User: The target is a DUF1659 domain-containing protein from Pediococcus: MEKNWLKTAVAVTMSGEGHEDGLKRSFANMPEVVTDDQIKGLGNVLEAVSNDKFDFATVTTTEKIVNN
The starting minibinder is: DNGEKFRGRIIPPPDQSLEAFLQVAIDPREPAGFSSRELLEKIVKQLRKRGIEVEVDESGRAIIFSSERAARKFLDDIAVAFPGVTVELELIN

Backbone model:
Amino acid sequence: MEKNWLKTAVAVTMSGEGHEDGLKRSFANMPEVVTDDQIKGLGNVLEAVSNDKFDFATVTTTEKIVNN
Amino acid sequence: DNGEKFRGRIIPPPDQSLEAFLQVAIDPREPAGFSSRELLEKIVKQLRKRGIEVEVDESGRAIIFSSERAARKFLDDIAVAFPGVTVELELIN
């Protein structure tokens, strides 16, 4: 049984005026390994270009499992 | 001519347009079809709200900063967040 990485996506939740319960911003095509520094940089950019605050991020990795 | 100005460019990977990159960074729910100038104006508006002296350059594809520190921080955060993106900072005479 073999695992092959397919993709990694990061979903960032921002909070602010008009979306105090959270607004999700999704970023596909992330590298296989997403570091804490990359997530921190992403949060910094999103805060800098909006009125929102970075709340949390979720990282989702998709793998193909091949039976050969 | 009281201060130096700095031109900051965001260069996405070859398979992504500047417009597509900026659209995702601002708000993926915004309608498609905005020009790079329109998207950069939205970013500049937010940066100005944070006290940063900025404007969109004559090409509509770069941001002019009055502070090298502010420019470097913004561009470095982008380069860290998006490993395939290249950033450039240039002193304007």
What is the site like?

Expert: It includes a helical stretch of the target from D37 to V49, strand residues L23, K24, R25 and F27, and loop residues such as H19, P31 and S50. All structures and binding effects described here are computed predictions, not laboratory measurements.

User: What does V80I do in the binder's third helix?

Expert: The starting design has no reliable placement on the target, so its contacts are unknown. This mutant is predicted to be tolerated. I80 rests against target D37 and Q38, but without a clear gain, the start stays the best design so far.

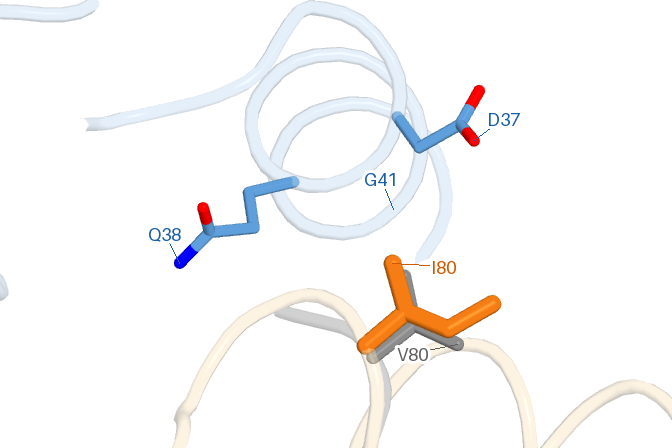
V80I with target D37, Q38 and G41, showing the old side chain in gray, the new in orange and target residues in blue. Dashes in these pictures mark polar contacts in a single prediction; some don't hold up in repeat predictions, and the text doesn't count them.

User: And D77S, in the same helix?

Expert: It is predicted to impair binding. The placement stays uncertain, so contacts cannot say why.

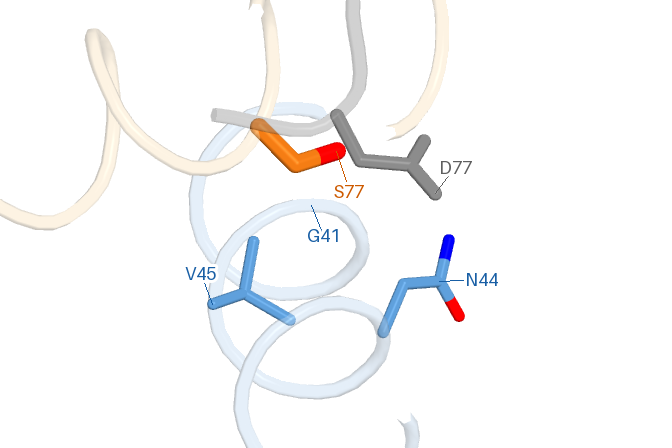
D77S with target G41, N44 and V45.

User: What about V80Q+P83T, which also alters the following loop?

Expert: The pair is predicted to be damaging. No dependable pose emerges, and neither substitution can be singled out.

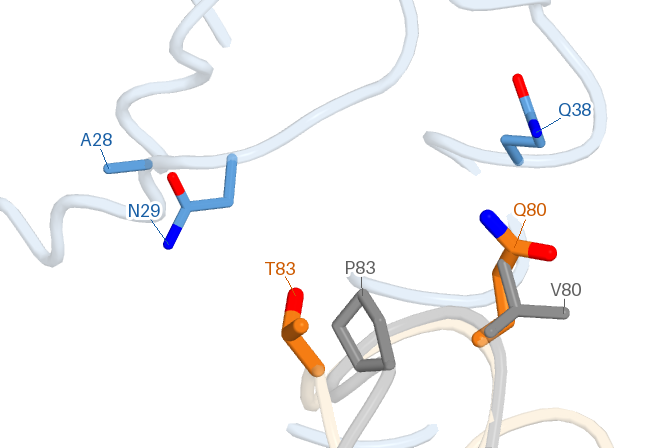
V80Q+P83T with target A28, N29 and Q38, the old binder laid onto the new pose.

User: R29W+D77Q, in a loop and the third helix?

Expert: Binding is predicted to be impaired, again with no trustworthy contacts to interpret.

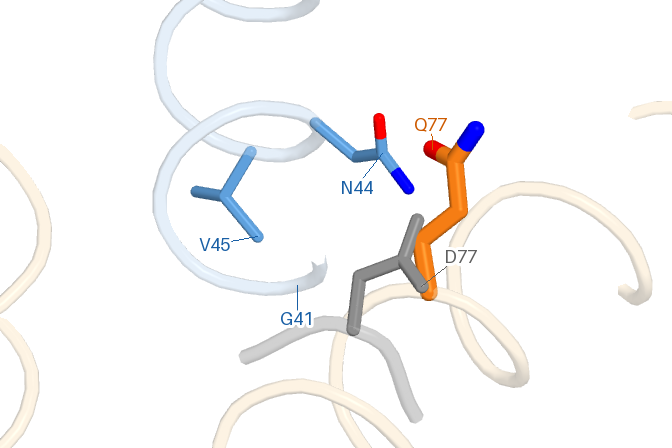
D77Q with target G41, N44 and V45.

User: How about K73R+F82E, in and just after the third helix?

Expert: The prediction is damaging, with the pose unresolved. Trading an aromatic ring for a charge may remove useful nonpolar surface, but that change is not isolated.

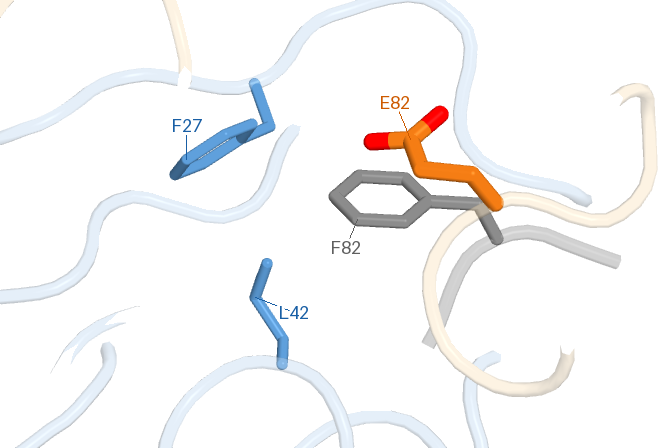
F82E with target F27 and L42.

User: Q46W, in the second helix?

Expert: Tryptophan here is predicted to impair binding. The binder still has no settled position, leaving the cause open.

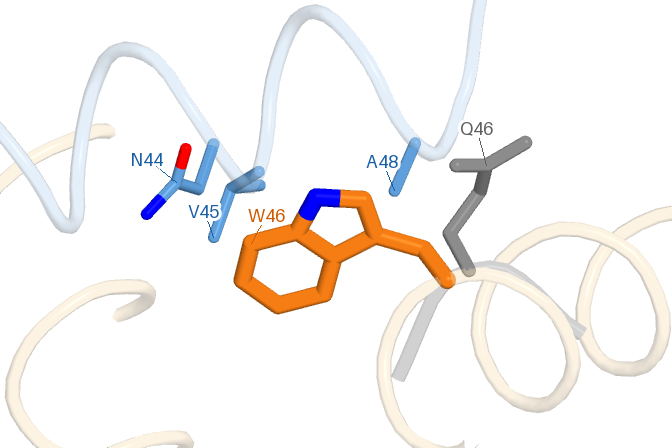
Q46W with target N44, V45 and A48, the old binder laid onto the new pose.

User: And I43Y, a turn earlier?

Expert: I43 has no assignable contacts in the start. The substitution is predicted to be advantageous and is carried forward. The binder now has a defined pose, with Y43 against target V49, whose nonpolar side chain the ring may help cover.

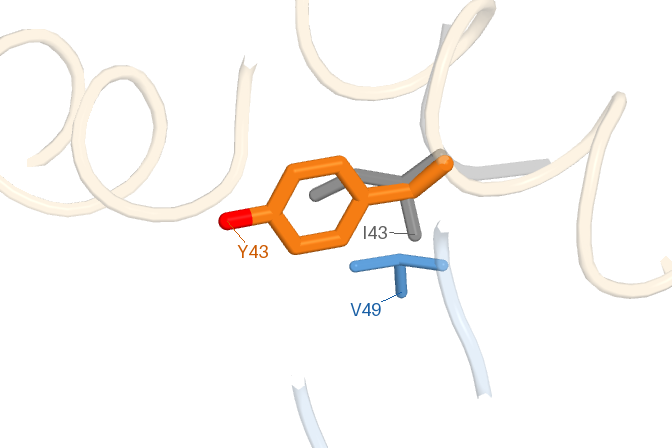
I43Y with target V49.

User: What does P83G do on that background?

Expert: Binder P83 lies in a loop against target Q38. Glycine is predicted to be severely damaging. The pose becomes uncertain, perhaps because the loop relies on proline's rigidity.

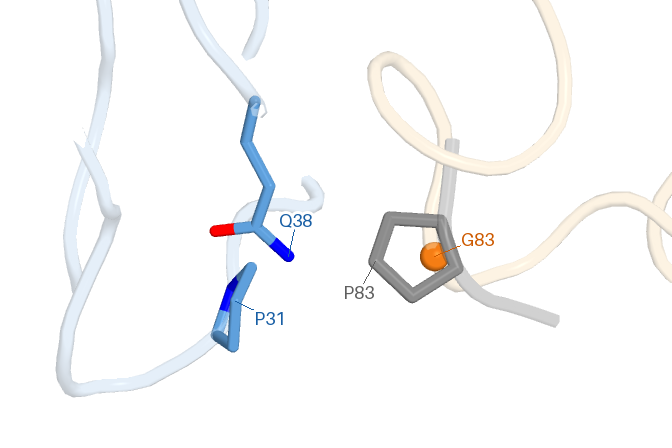
P83G with target P31 and Q38.

User: And D77I?

Expert: Binder D77 touches target N44 and hydrogen-bonds to it. The mutant is predicted to impair binding greatly, and loses its reliable placement. Isoleucine's side chain cannot make that bond. Since serine and glutamine also fare worse in the starting background, aspartate's length and charge may both matter.

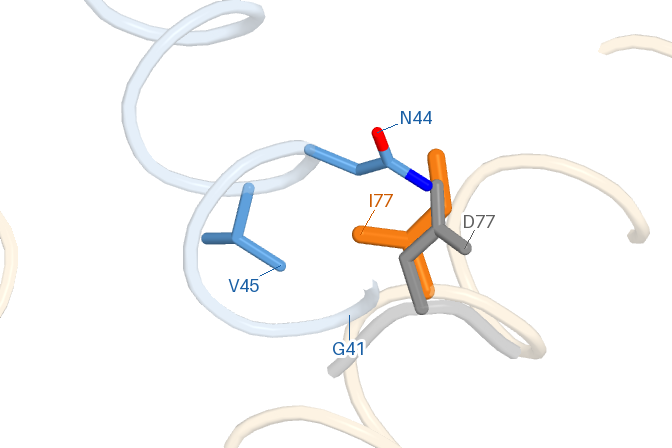
D77I with target G41, N44 and V45, the mutant laid onto the earlier design's pose.

User: What about A25L, in the first helix?

Expert: Binder A25 makes a backbone hydrogen bond to target R25. Leucine is predicted to improve binding greatly, and joins Y43 in the best design so far. It keeps the bond and reaches target V45, while binder P83 leaves target Q38. The longer side chain probably buries nonpolar surface that alanine cannot reach.

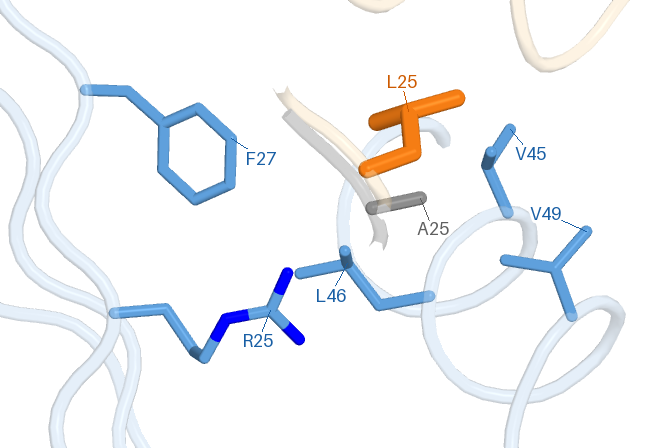
A25L with target R25, F27, V45, L46 and V49.

User: V24F, next door?

Expert: Binder V24 bonds through its backbone to target R25 and lies against target F27. Phenylalanine is predicted to be strongly damaging. Both contacts survive, but binder R29 loses its hydrogen bond to target H19. The rigid ring may displace the nearby loop, though that hardly explains so large an effect.

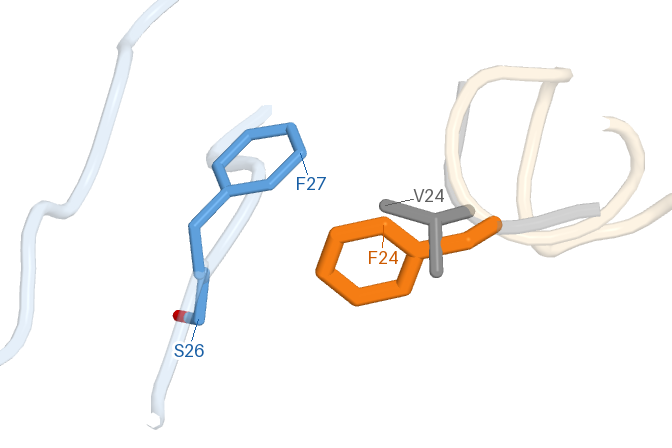
V24F with target S26 and F27.

User: And V24M, replacing the same valine?

Expert: Predicted binding is essentially unchanged, so valine stays for now. Methionine keeps both contacts, and binder K49 gains a hydrogen bond to target N51. A flexible chain may fit where a ring does not.

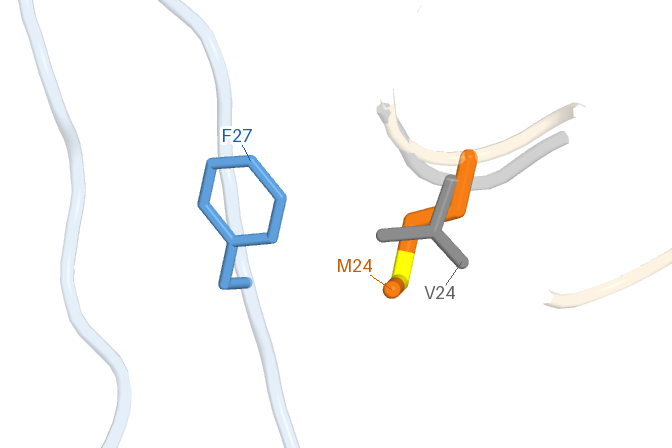
V24M with target F27.

User: What happens with R29E+A81E?

Expert: Binder R29 hydrogen-bonds to target H19, while A81, in the binder's third helix, nestles against target G41 and L42. Together they are predicted to impair binding severely, leaving no dependable pose. Losing the bond or forcing a charge into a tight, nonpolar spot could each contribute.

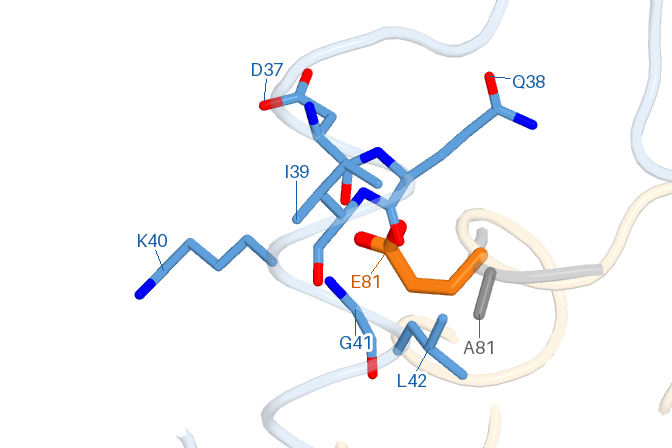
A81E with target D37 through L42, the mutant laid onto the earlier design's pose.

User: And Q46I+F74W?

Expert: Binder Q46 meets target V49 and S50, and F74, in the binder's third helix, covers target A48 and V49. This mutant is predicted to be highly damaging. I46 keeps both partners, whereas W74 only grazes target A48. Tryptophan may fit poorly, but the two effects are not separated.

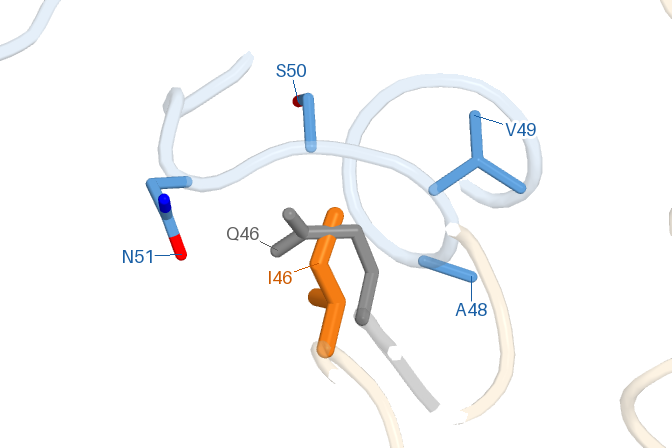
Q46I with target A48, V49, S50 and N51.

User: How does V24M+R50K fare?

Expert: Binder V24 contacts target R25 and F27. R50, in the binder's second helix, touches target E47 and A48 and hydrogen-bonds to the E47 backbone. The pair is predicted to be advantageous, and both substitutions are kept. M24 retains valine's contacts, while K50 bonds to the backbones of target E47 and S50 and still touches A48. Binder P28 gains contact with target L23, and binder D77 leaves target G41. Because V24M alone is neutral, lysine's extra bond is a plausible cause, though the two may cooperate.

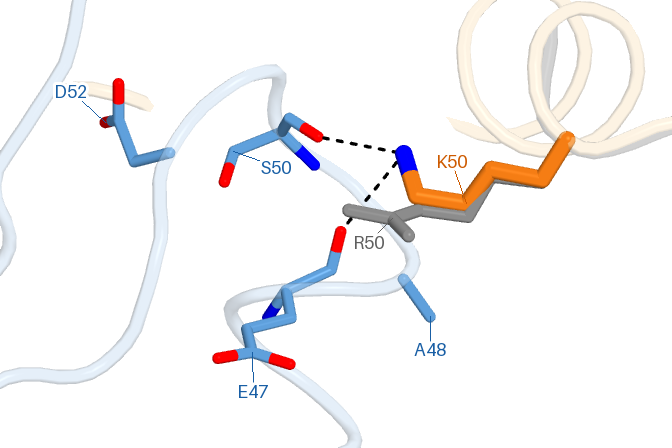
R50K with target E47, A48, S50 and D52.

User: What does Q46Y do from there?

Expert: Binder Q46 still lies against target V49 and S50. Tyrosine is predicted to be tolerated, and is not adopted. It adds contact with target N51 while binder P28 loses target L23, so the changes may offset each other.

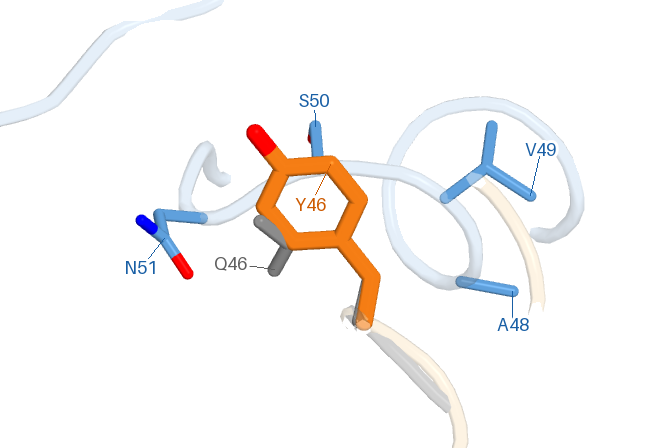
Q46Y with target A48, V49, S50 and N51.

User: D27E, in the loop after the first helix?

Expert: Binder D27 only brushes target H19, L23 and R25. Lengthening it is predicted to impair binding. E27 has no consistent partner, binder L25 and I26 lose their backbone bonds to target R25, and binder P28 leaves target L23. Binder L25 and Y43 gain target V49 and A48, respectively, but this apparently cannot make up for a loop shifted off the strand.

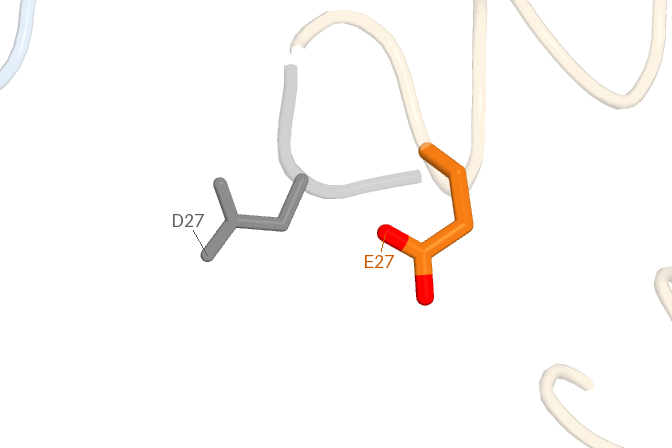
D27E, the old binder laid onto the new pose, with no target residue close enough to draw.

User: And Y43I+V80E?

Expert: Binder Y43 touches target V49, and binder V80 touches target D37. The combination is predicted to be tolerated, leaving the best design so far unchanged. Both contacts persist, although E80 puts a like charge beside target D37. Binder F82 gains target M30, while binder P28 and R29 lose target L23 and H19. Tyrosine thus seems dispensable here, perhaps because other contacts now hold the pose, though compensation by V80E is possible.

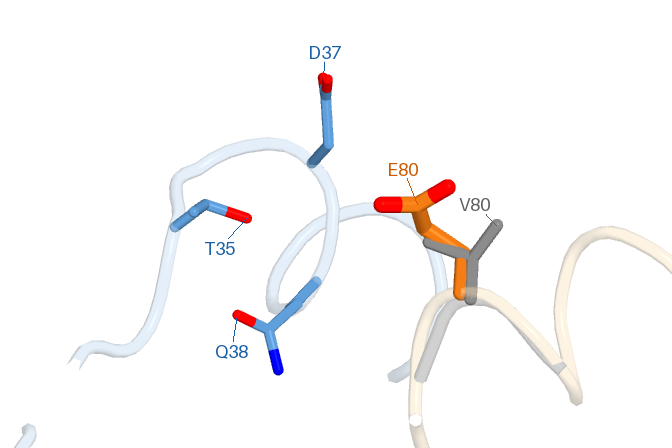
V80E with target T35, D37 and Q38.

User: What about F74I?

Expert: Binder F74 covers target A48 and V49. Isoleucine is predicted to be damaging, and makes no lasting contact. Binder L25 gains target V49, and binder A81 and P83 gain target Q38, but binder I26, P28 and R29 lose their links to target R25, L23 and H19, respectively. The shorter side chain probably cannot span the gap, letting the binder shift.

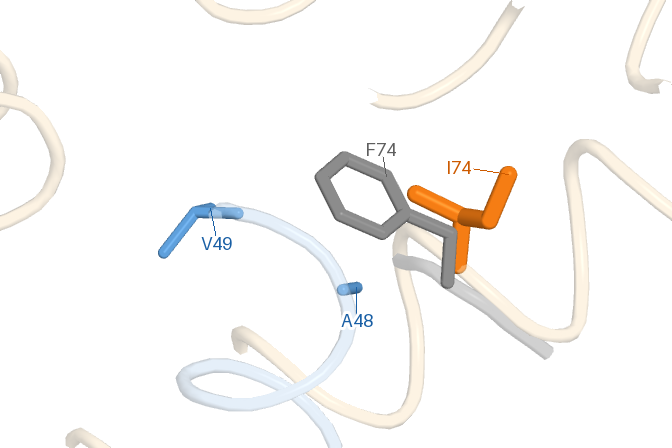
F74I with target A48 and V49.

User: Which design is best overall?

Expert: The one carrying V24M+A25L+I43Y+R50K, which has a confidently modelled interface and is predicted to bind far better than the start: DNGEKFRGRIIPPPDQSLEAFLQMLIDPREPAGFSSRELLEKYVKQLRKKGIEVEVDESGRAIIFSSERAARKFLDDIAVAFPGVTVELELIN

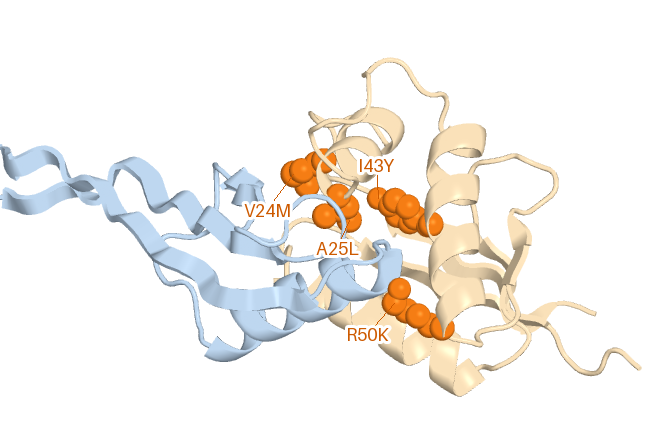
The whole final complex, with the target pale blue, the binder pale orange and side chains that differ from the start as orange spheres.

User: What does this target want from a binder?

Expert: The predictions favor well-fitted nonpolar side chains over the target's helix and neighboring strand. The clearest case is leucine at binder position 25, which ends up against target F27, V45 and L46. Binder F74 covers target A48 and V49, small A81 sits against target G41 and L42, and binder L47, I78 and F82 extend the patch. Tyrosine at binder position 43 helps early but seems replaceable later, while position 24 accepts valine or methionine.

Around that core, they favor hydrogen bonds from the backbone of binder positions 24 to 26 to target R25, from binder D77 to target N44, and from binder K50 to the backbones of target E47 and S50. Binder R29 adds a bond to target H19 that appears less essential. Binder positions 46 and 80 allow some variety.

On the binder, the predictions argue against phenylalanine at 24, glutamate at 27, tryptophan at 46, isoleucine at 74, glycine at 83 and replacing D77. Tryptophan at 74 and glutamate at 29, 81 or 82 also look unfavorable, though that evidence comes only from paired substitutions.